The target was a hemerythrin HHE cation binding domain-containing protein from Burkholderiaceae.

Target sequence: MSLTTILKGEHQEIFRLLEACRDLGLTDAGRAKLKEAKALVMAHLAREDRSLYPQMQQHAVTKDLATSYASEMKGISQEVLTFFDSLERGKTGMDFARQMGAAIVHLRQRMTREEIRLYPAFDQHCA

Starting binder: VSVKELKKLYRKILRLVPDHPYVYSEIKFLFKYMLEDISETKDPKEKQRLMKKYKRALSRLIEIFEKNPEMDGDEMLEAILEVFDD

The predicted pose of the binder on its target:
């Protein structure tokens, strides 16, 4: 199984876990799903940092794309992790719900761009 | 503005997005916390201001979805963010 196939599978599983968290709410089961989602997001980002970006940065054709995506990833991942931290600390209310919605939308947009541009470039030039 | 009125608007939105599971889940999630905010607001004047604010947001969302029936799920999620950012 290729690296980018693994990474796409992680995208699908992250959103499955976040959907389950929304359905279960702030119950113990929902919090357990949230912890699973947070762990998978962190592992996913670490896999990109260790296995994707270094290889792309070795090639002139993909170096600038990889640098741009890695830089953007830090901002989006901080937003997502801030959301997870707020929930773990028991933050609730409508402001929390808006923050979760924004984090999920930005994560979906980023992961779509990865699947359309970043991962195909890796497959073409680095795989 | 009443909770019954807000629930009617909420149920109408859910009927507009049945084929978009992420949108459906986001609407359910937001409405749950709308009700929580209302229930935790003790000052009657603030409670009415909050319910009027939420009625306006839900009504705007209905208008957007009814006028744009071919929106995909990502476009719907962006509209939700925009409506509740105000």
């Amino acid at each position: 199984m290729s690296l980018t196939t693994i990474l796409k599978g992680e995208h699908q599983e992250i959103f499955r876990l976040l959907e389950a968290c929304r359905d279960l709410g702030l119950t113990d089961a929902g919090r357990a799903k949230l912890k699973e989602a947070k762990a998978l997001v962190m592992a996913h980002l670490a896999r990109e940092d260790r296995s994707l970006y270094p290889q792309m940065q070795q090639h002139a054709v993909t170096k600038d794309l990889a640098t741009s995506y890695a830089s953007e990833m830090k901002g989006i991942s901080q937003e997502v992790l801030t959301f997870f931290d707020s929930l773990e600390r028991g933050k609730t209310g409508m402001d929390f719900a808006r923050q979760m919605g924004a984090a999920i939308v930005h994560l979906r947009q980023r992961m779509t761009r990865e699947e359309i541009r970043l991962y195909p470039a890796f497959d073409q030039h680095c795989a | 503005v009443s909770v019954k009125e807000l629930k009617k608007l909420y149920r109408k939105i859910l009927r507009l997005v049945p084929d978009h599971p992420y949108v459906y889940s986001e609407i359910k999630f937001l409405f749950k916390y709308m009700l929580e905010d209302i229930s935790e607001t003790k000052d009657p004047k603030e409670k009415q201001r909050l319910m009027k604010k939420y009625k306006r947001a839900l009504s705007r969302l209905i208008e957007i979805f009814e006028k744009n029936p071919e929106m995909d799920g990502d476009e719907m999620l962006e509209a939700i963010l925009e409506v509740f950012d105000d």

None of these binders was made or assayed; all structures and effects on binding are predictions.

The first mutant carried Tyr33Ile. In the binder's second helix, Tyr33 had rested against the target's Leu26, Gly93, Met94, Phe96 and Ala97. The substitution was predicted to weaken binding and was dropped. No reliable binding arrangement emerged, perhaps because a short, branched side chain could not cover the same surface as the ring.

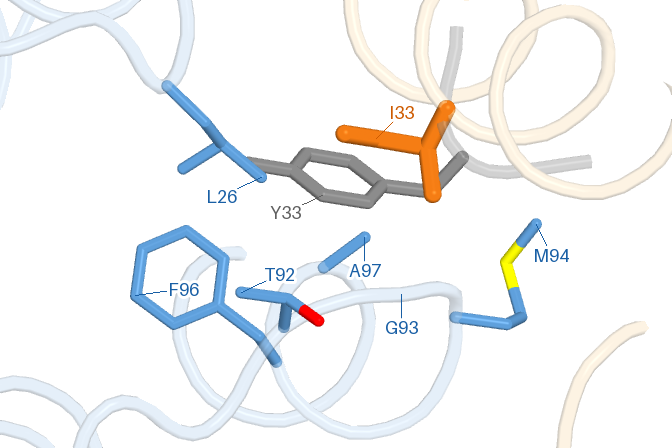
Tyr33Ile near target Leu26, Met94, Phe96 and Ala97, with the old side chain gray, the new one orange and the target's residues blue. Dashes in these pictures mark polar contacts in a single prediction; some don't hold up in repeat predictions, and the text doesn't count them.

Tyr22Glu and Ser25Lys altered the same helix, where Tyr22 had touched target Glu19 and Arg108, and Ser25 had hydrogen-bonded to Glu19. The pair came out ahead in the prediction and became the baseline. Glu22 made no lasting contact and Lys25 only grazed target Glu19 and Arg22, so the contacts did not explain the gain.

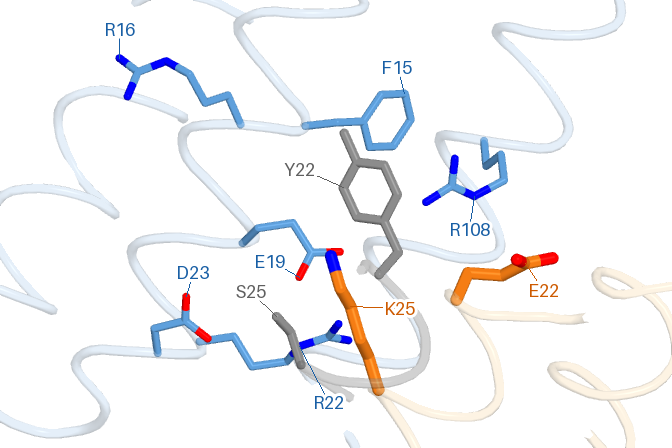
Tyr22Glu and Ser25Lys beside target Glu19, Arg22 and Arg108.

Glu26Leu removed the binder's salt bridge to target Arg22. It was predicted to strengthen binding greatly and was carried forward. The leucine settled against target Gly101, while binder Glu22 gained a salt bridge to Arg108 despite nearing the like-charged Glu19. Glycine leaves a helix surface open, and a nonpolar side chain probably covered this spot better than a carboxylate, which is costly to strip of water.

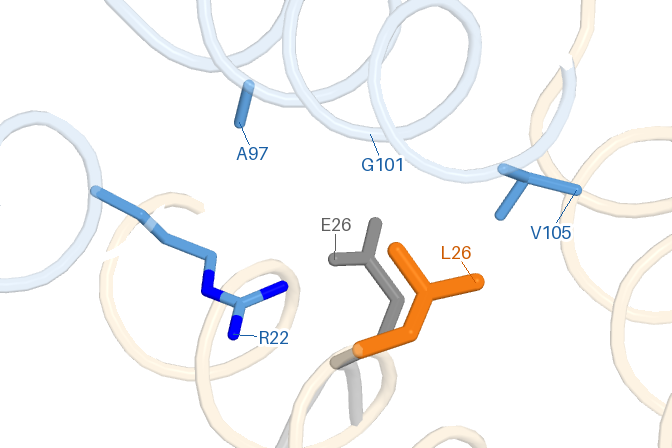
Glu26Leu with target Arg22, Ala97, Gly101 and Val105.

Glu22Trp and Leu26Ser then replaced the binder residues touching target Arg108 and Gly101. Computed to be strongly unfavorable, they were discarded. The model could no longer place the binder with confidence. Lost cover over Gly101 was a plausible cause, though the bulky tryptophan may have contributed.

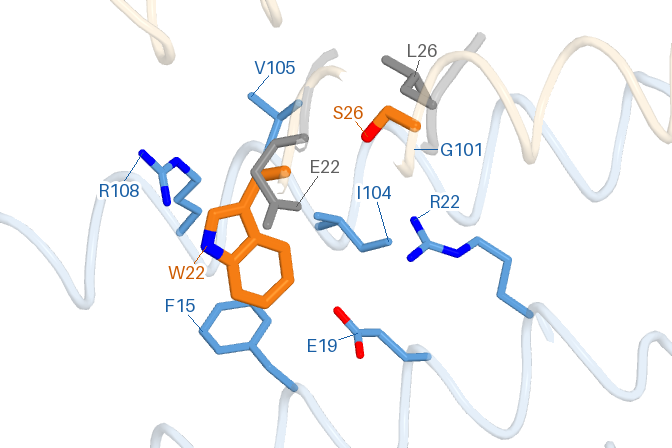
Glu22Trp and Leu26Ser near target Glu19, Gly101 and Arg108.

Tyr54Ile, in the third helix, was paired with Phe84Asp in the fourth. Both original rings had touched target Met94, and the backbone of Phe84 had hydrogen-bonded to Arg98. This mutant fell behind in the prediction. Ile54 still reached Met94, but Asp84 lost steady contact, and binder Leu30 and Tyr33 also let go of the methionine. The nonpolar cluster around it had apparently loosened.

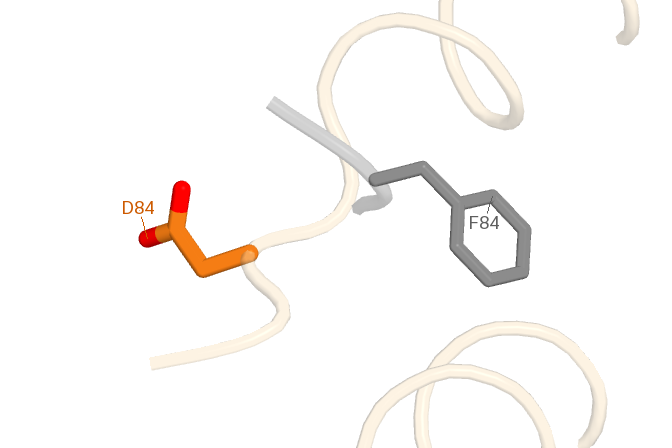
Phe84Asp, with the old binder laid onto the new pose and no target residue close enough to draw.

Tyr33Lys exchanged the ring lying on target Gly93, Met94, Phe96 and Ala97 for a flexible, charged chain. It was predicted to destabilize the complex severely. Only the Ala97 contact survived, suggesting that lysine was too narrow and too polar for this patch.

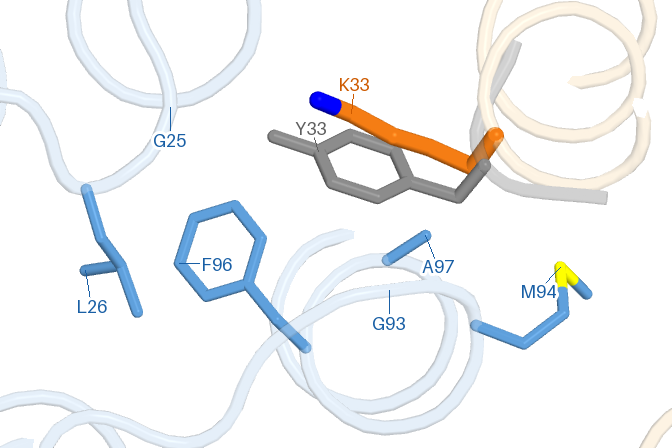
Tyr33Lys against target Gly93, Met94, Phe96 and Ala97.

Phe29Leu changed a residue one helical turn away that had contacted target Arg22, Phe96, Ala97 and Met100. The mutant came out far behind in the prediction. Leucine no longer reached Phe96 or Met100, and binder Asp37 and Leu81 lost their holds on Met94 and Val105. Greasiness alone seemed insufficient without the ring's reach.

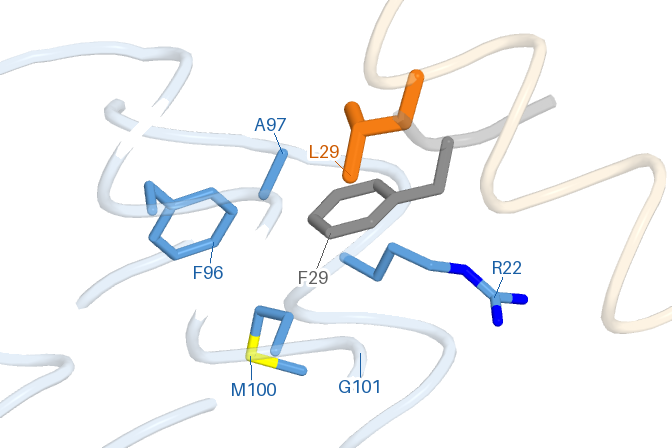
Phe29Leu among target Arg22, Phe96, Ala97 and Met100.

Glu78Gly and Phe84Ile both lay in the fourth helix, where Glu78 had hydrogen-bonded to target His106 and Phe84 had met Met94 and Arg98. Together they were computed to be unfavorable. Gly78 merely brushed Gln109, Ile84 touched only Arg98, and binder Leu26 left Gly101. Either the lost contacts or glycine's tendency to loosen helices could have been responsible.

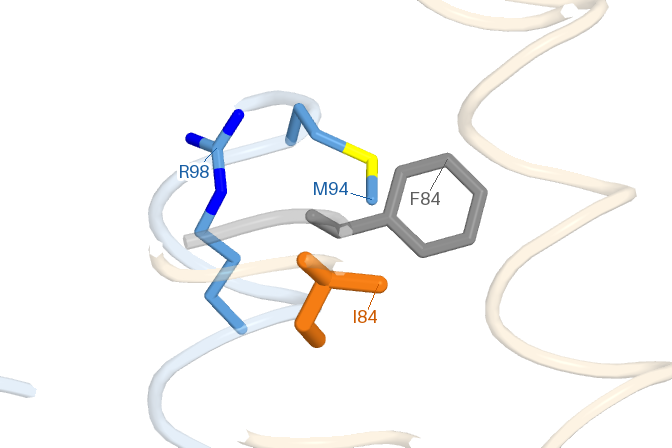
Phe84Ile beside target Met94 and Arg98.

Asp86Ser changed the binder's terminal residue, which had scarcely reached target Arg98. Predicted binding stayed about level, and the baseline stood. Serine made no stable contact, so this charge appeared dispensable.

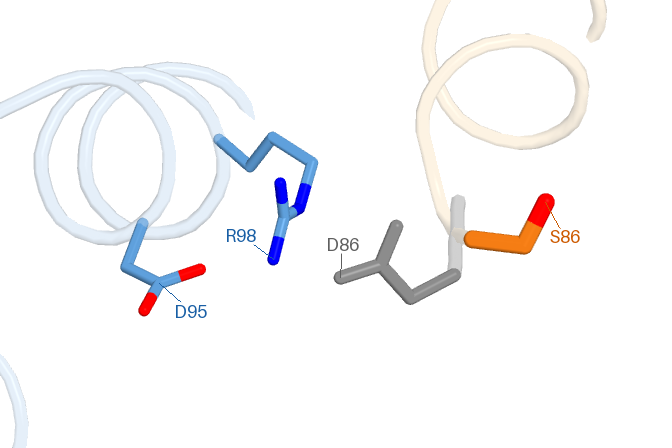
Asp86Ser near target Asp95 and Arg98.

Asp37Thr and Leu77Trp affected separate helices. Asp37 had touched target Gly93 and Met94, hydrogen-bonding to the latter's backbone, while Leu77 had leaned on Val105. The combination was predicted to weaken binding sharply, and it yielded no trustworthy pose. A lost hydrogen bond or crowding by tryptophan might explain this, but the two were not separated.

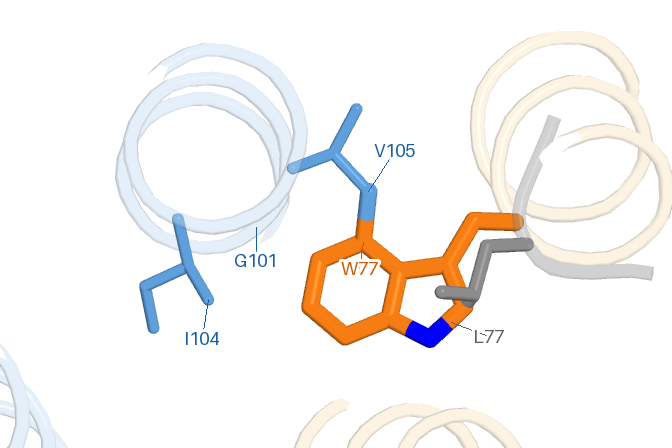
Leu77Trp near target Gly101, Ile104 and Val105.

Leu30Phe came with Glu40Lys, both in the second helix. Leu30 had contacted target Met94 and Ala97, whereas Glu40 had no steady partner. The pair was predicted to stabilize the complex and became the new baseline. Phe30 kept both contacts and added Arg98, and binder Leu81 gained His106. Since Lys40 stayed clear of the target, the larger ring was the likelier cause, although it was never tried alone.

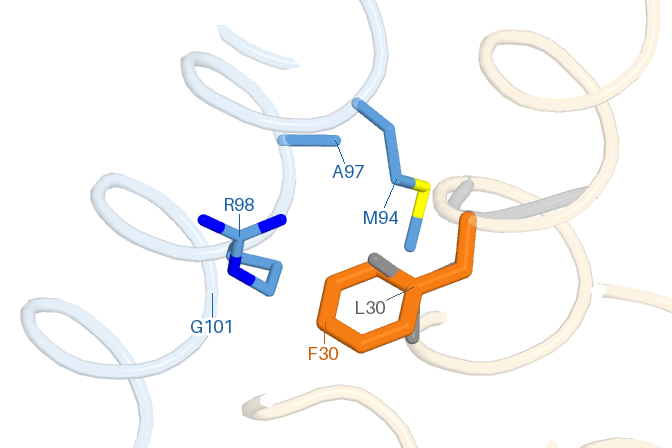
Leu30Phe with target Met94, Ala97 and Arg98.

Lys4Arg and Glu82Lys replaced residues in the first and fourth helices that had no persistent target contact. The computed effect was neutral, and neither was kept. The new side chains likewise stayed out of the interface.

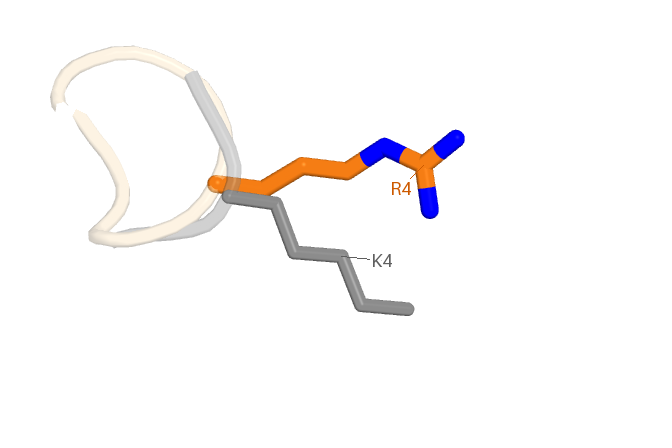
Lys4Arg, with no target residue close enough to draw.

Lys7Arg and Asp85Lys involved a first-helix residue without a partner and a tail residue that grazed target Arg98. Predicted binding hardly moved, leaving the baseline in place. Lys85 remained just as marginal, which probably let the charge reversal pass, even though binder Phe84 stopped packing against Arg98.

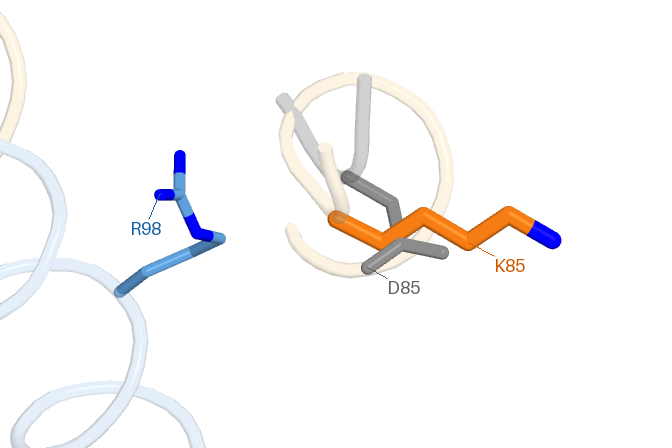
Asp85Lys near target Arg98.

Glu22Arg and Lys25Ser targeted the binder's salt bridges to Arg108 and Glu19, respectively. The mutant drew level in the prediction and was not adopted. Arg22 of the binder lay against target Arg108 despite their like charges, and Ser25 only skimmed target Arg22. The bridges may have been worth little because each original residue had also sat near a like charge.

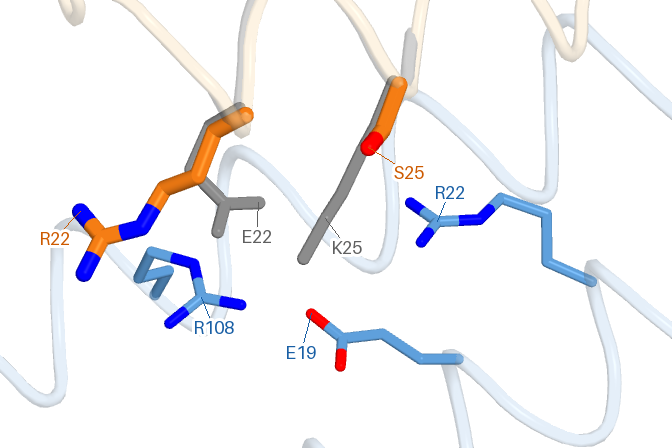
Glu22Arg and Lys25Ser facing target Glu19, Arg22 and Arg108.

Lys25Leu was combined with Phe84Met. Lys25 had contacted target Glu19 and Arg22, and Phe84 had lain on Met94 and Arg98. These substitutions were computed to be highly unfavorable. The binder shifted, with Leu25 meeting target Cys21 and Phe29 leaving Arg22 and Ala97, while Met84 kept only the backbone hydrogen bond to Arg98. Leucine may have drawn the helix out of position, or the missing ring may have released it.

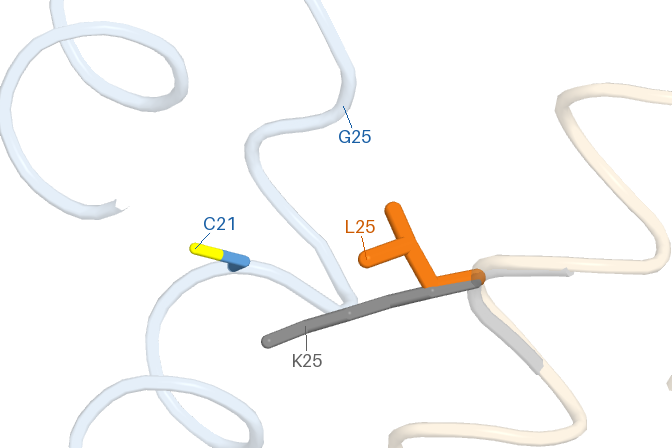
Lys25Leu near target Cys21 and Gly25, with the old binder laid onto the new pose.

Thr41Ile altered a binder loop residue that had no regular contact with the target. It left predicted binding essentially unchanged and was set aside. Isoleucine found no partner either.

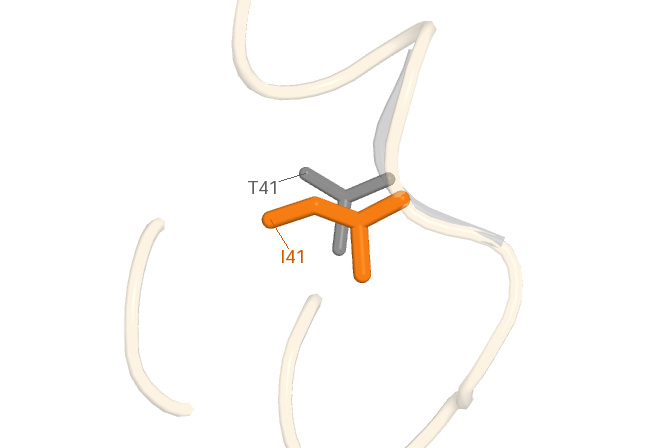
Thr41Ile, with no target residue within drawing range.

Tyr33Leu and Glu78Arg replaced the ring over target Gly93, Met94, Phe96 and Ala97 and the hydrogen-bond partner of His106. The mutant was predicted to destabilize the complex markedly. Leu33 missed Met94, Arg78 barely reached Gln109, and binder Leu26 lost Gly101. This fitted the apparent need for a ring at position 33, though the arginine may have shared the blame.

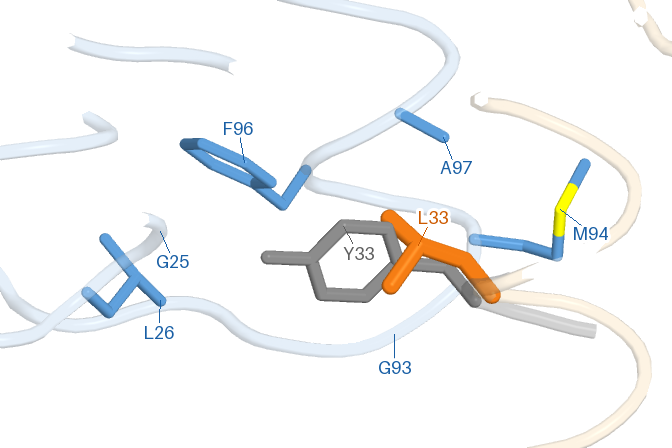
Tyr33Leu against target Gly93, Met94, Phe96 and Ala97.

The best design therefore carried Tyr22Glu, Ser25Lys, Glu26Leu, Leu30Phe and Glu40Lys. It came out far ahead of the starting binder in the prediction, with a confidently modelled interface.

Final binder: VSVKELKKLYRKILRLVPDHPEVYKLIKFFFKYMLEDISKTKDPKEKQRLMKKYKRALSRLIEIFEKNPEMDGDEMLEAILEVFDD

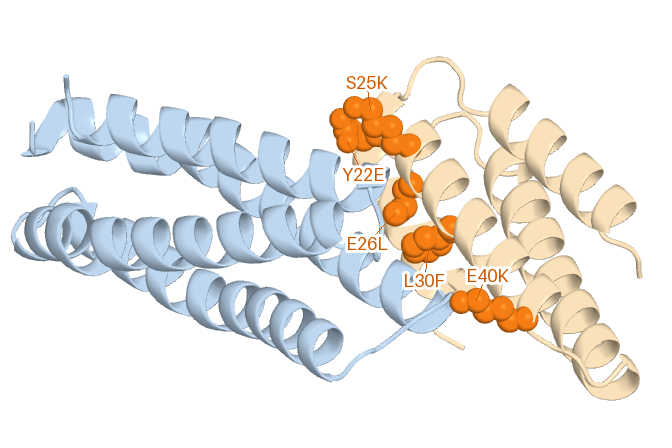
The final complex, with the target pale blue, the binder pale orange and the side chains that differ from the start as orange spheres.

Against this target, the predictions favored broad nonpolar cover from the binder's second helix: leucine at 26 over target Gly101, and aromatic rings at 29 and 33 over the surface around Phe96 and Ala97. Single substitutions supported these choices directly. Paired substitutions gave weaker support for phenylalanines at 30 and 84 against target Met94 and Arg98, and for keeping binder Asp37 on the Met94 backbone, Leu77 on Val105 and Glu78 on His106. Charges at binder positions 22 and 25 and in the tail appeared negotiable. The predictions disfavored trading the interface rings for aliphatic or charged side chains, and placing a polar residue at position 26.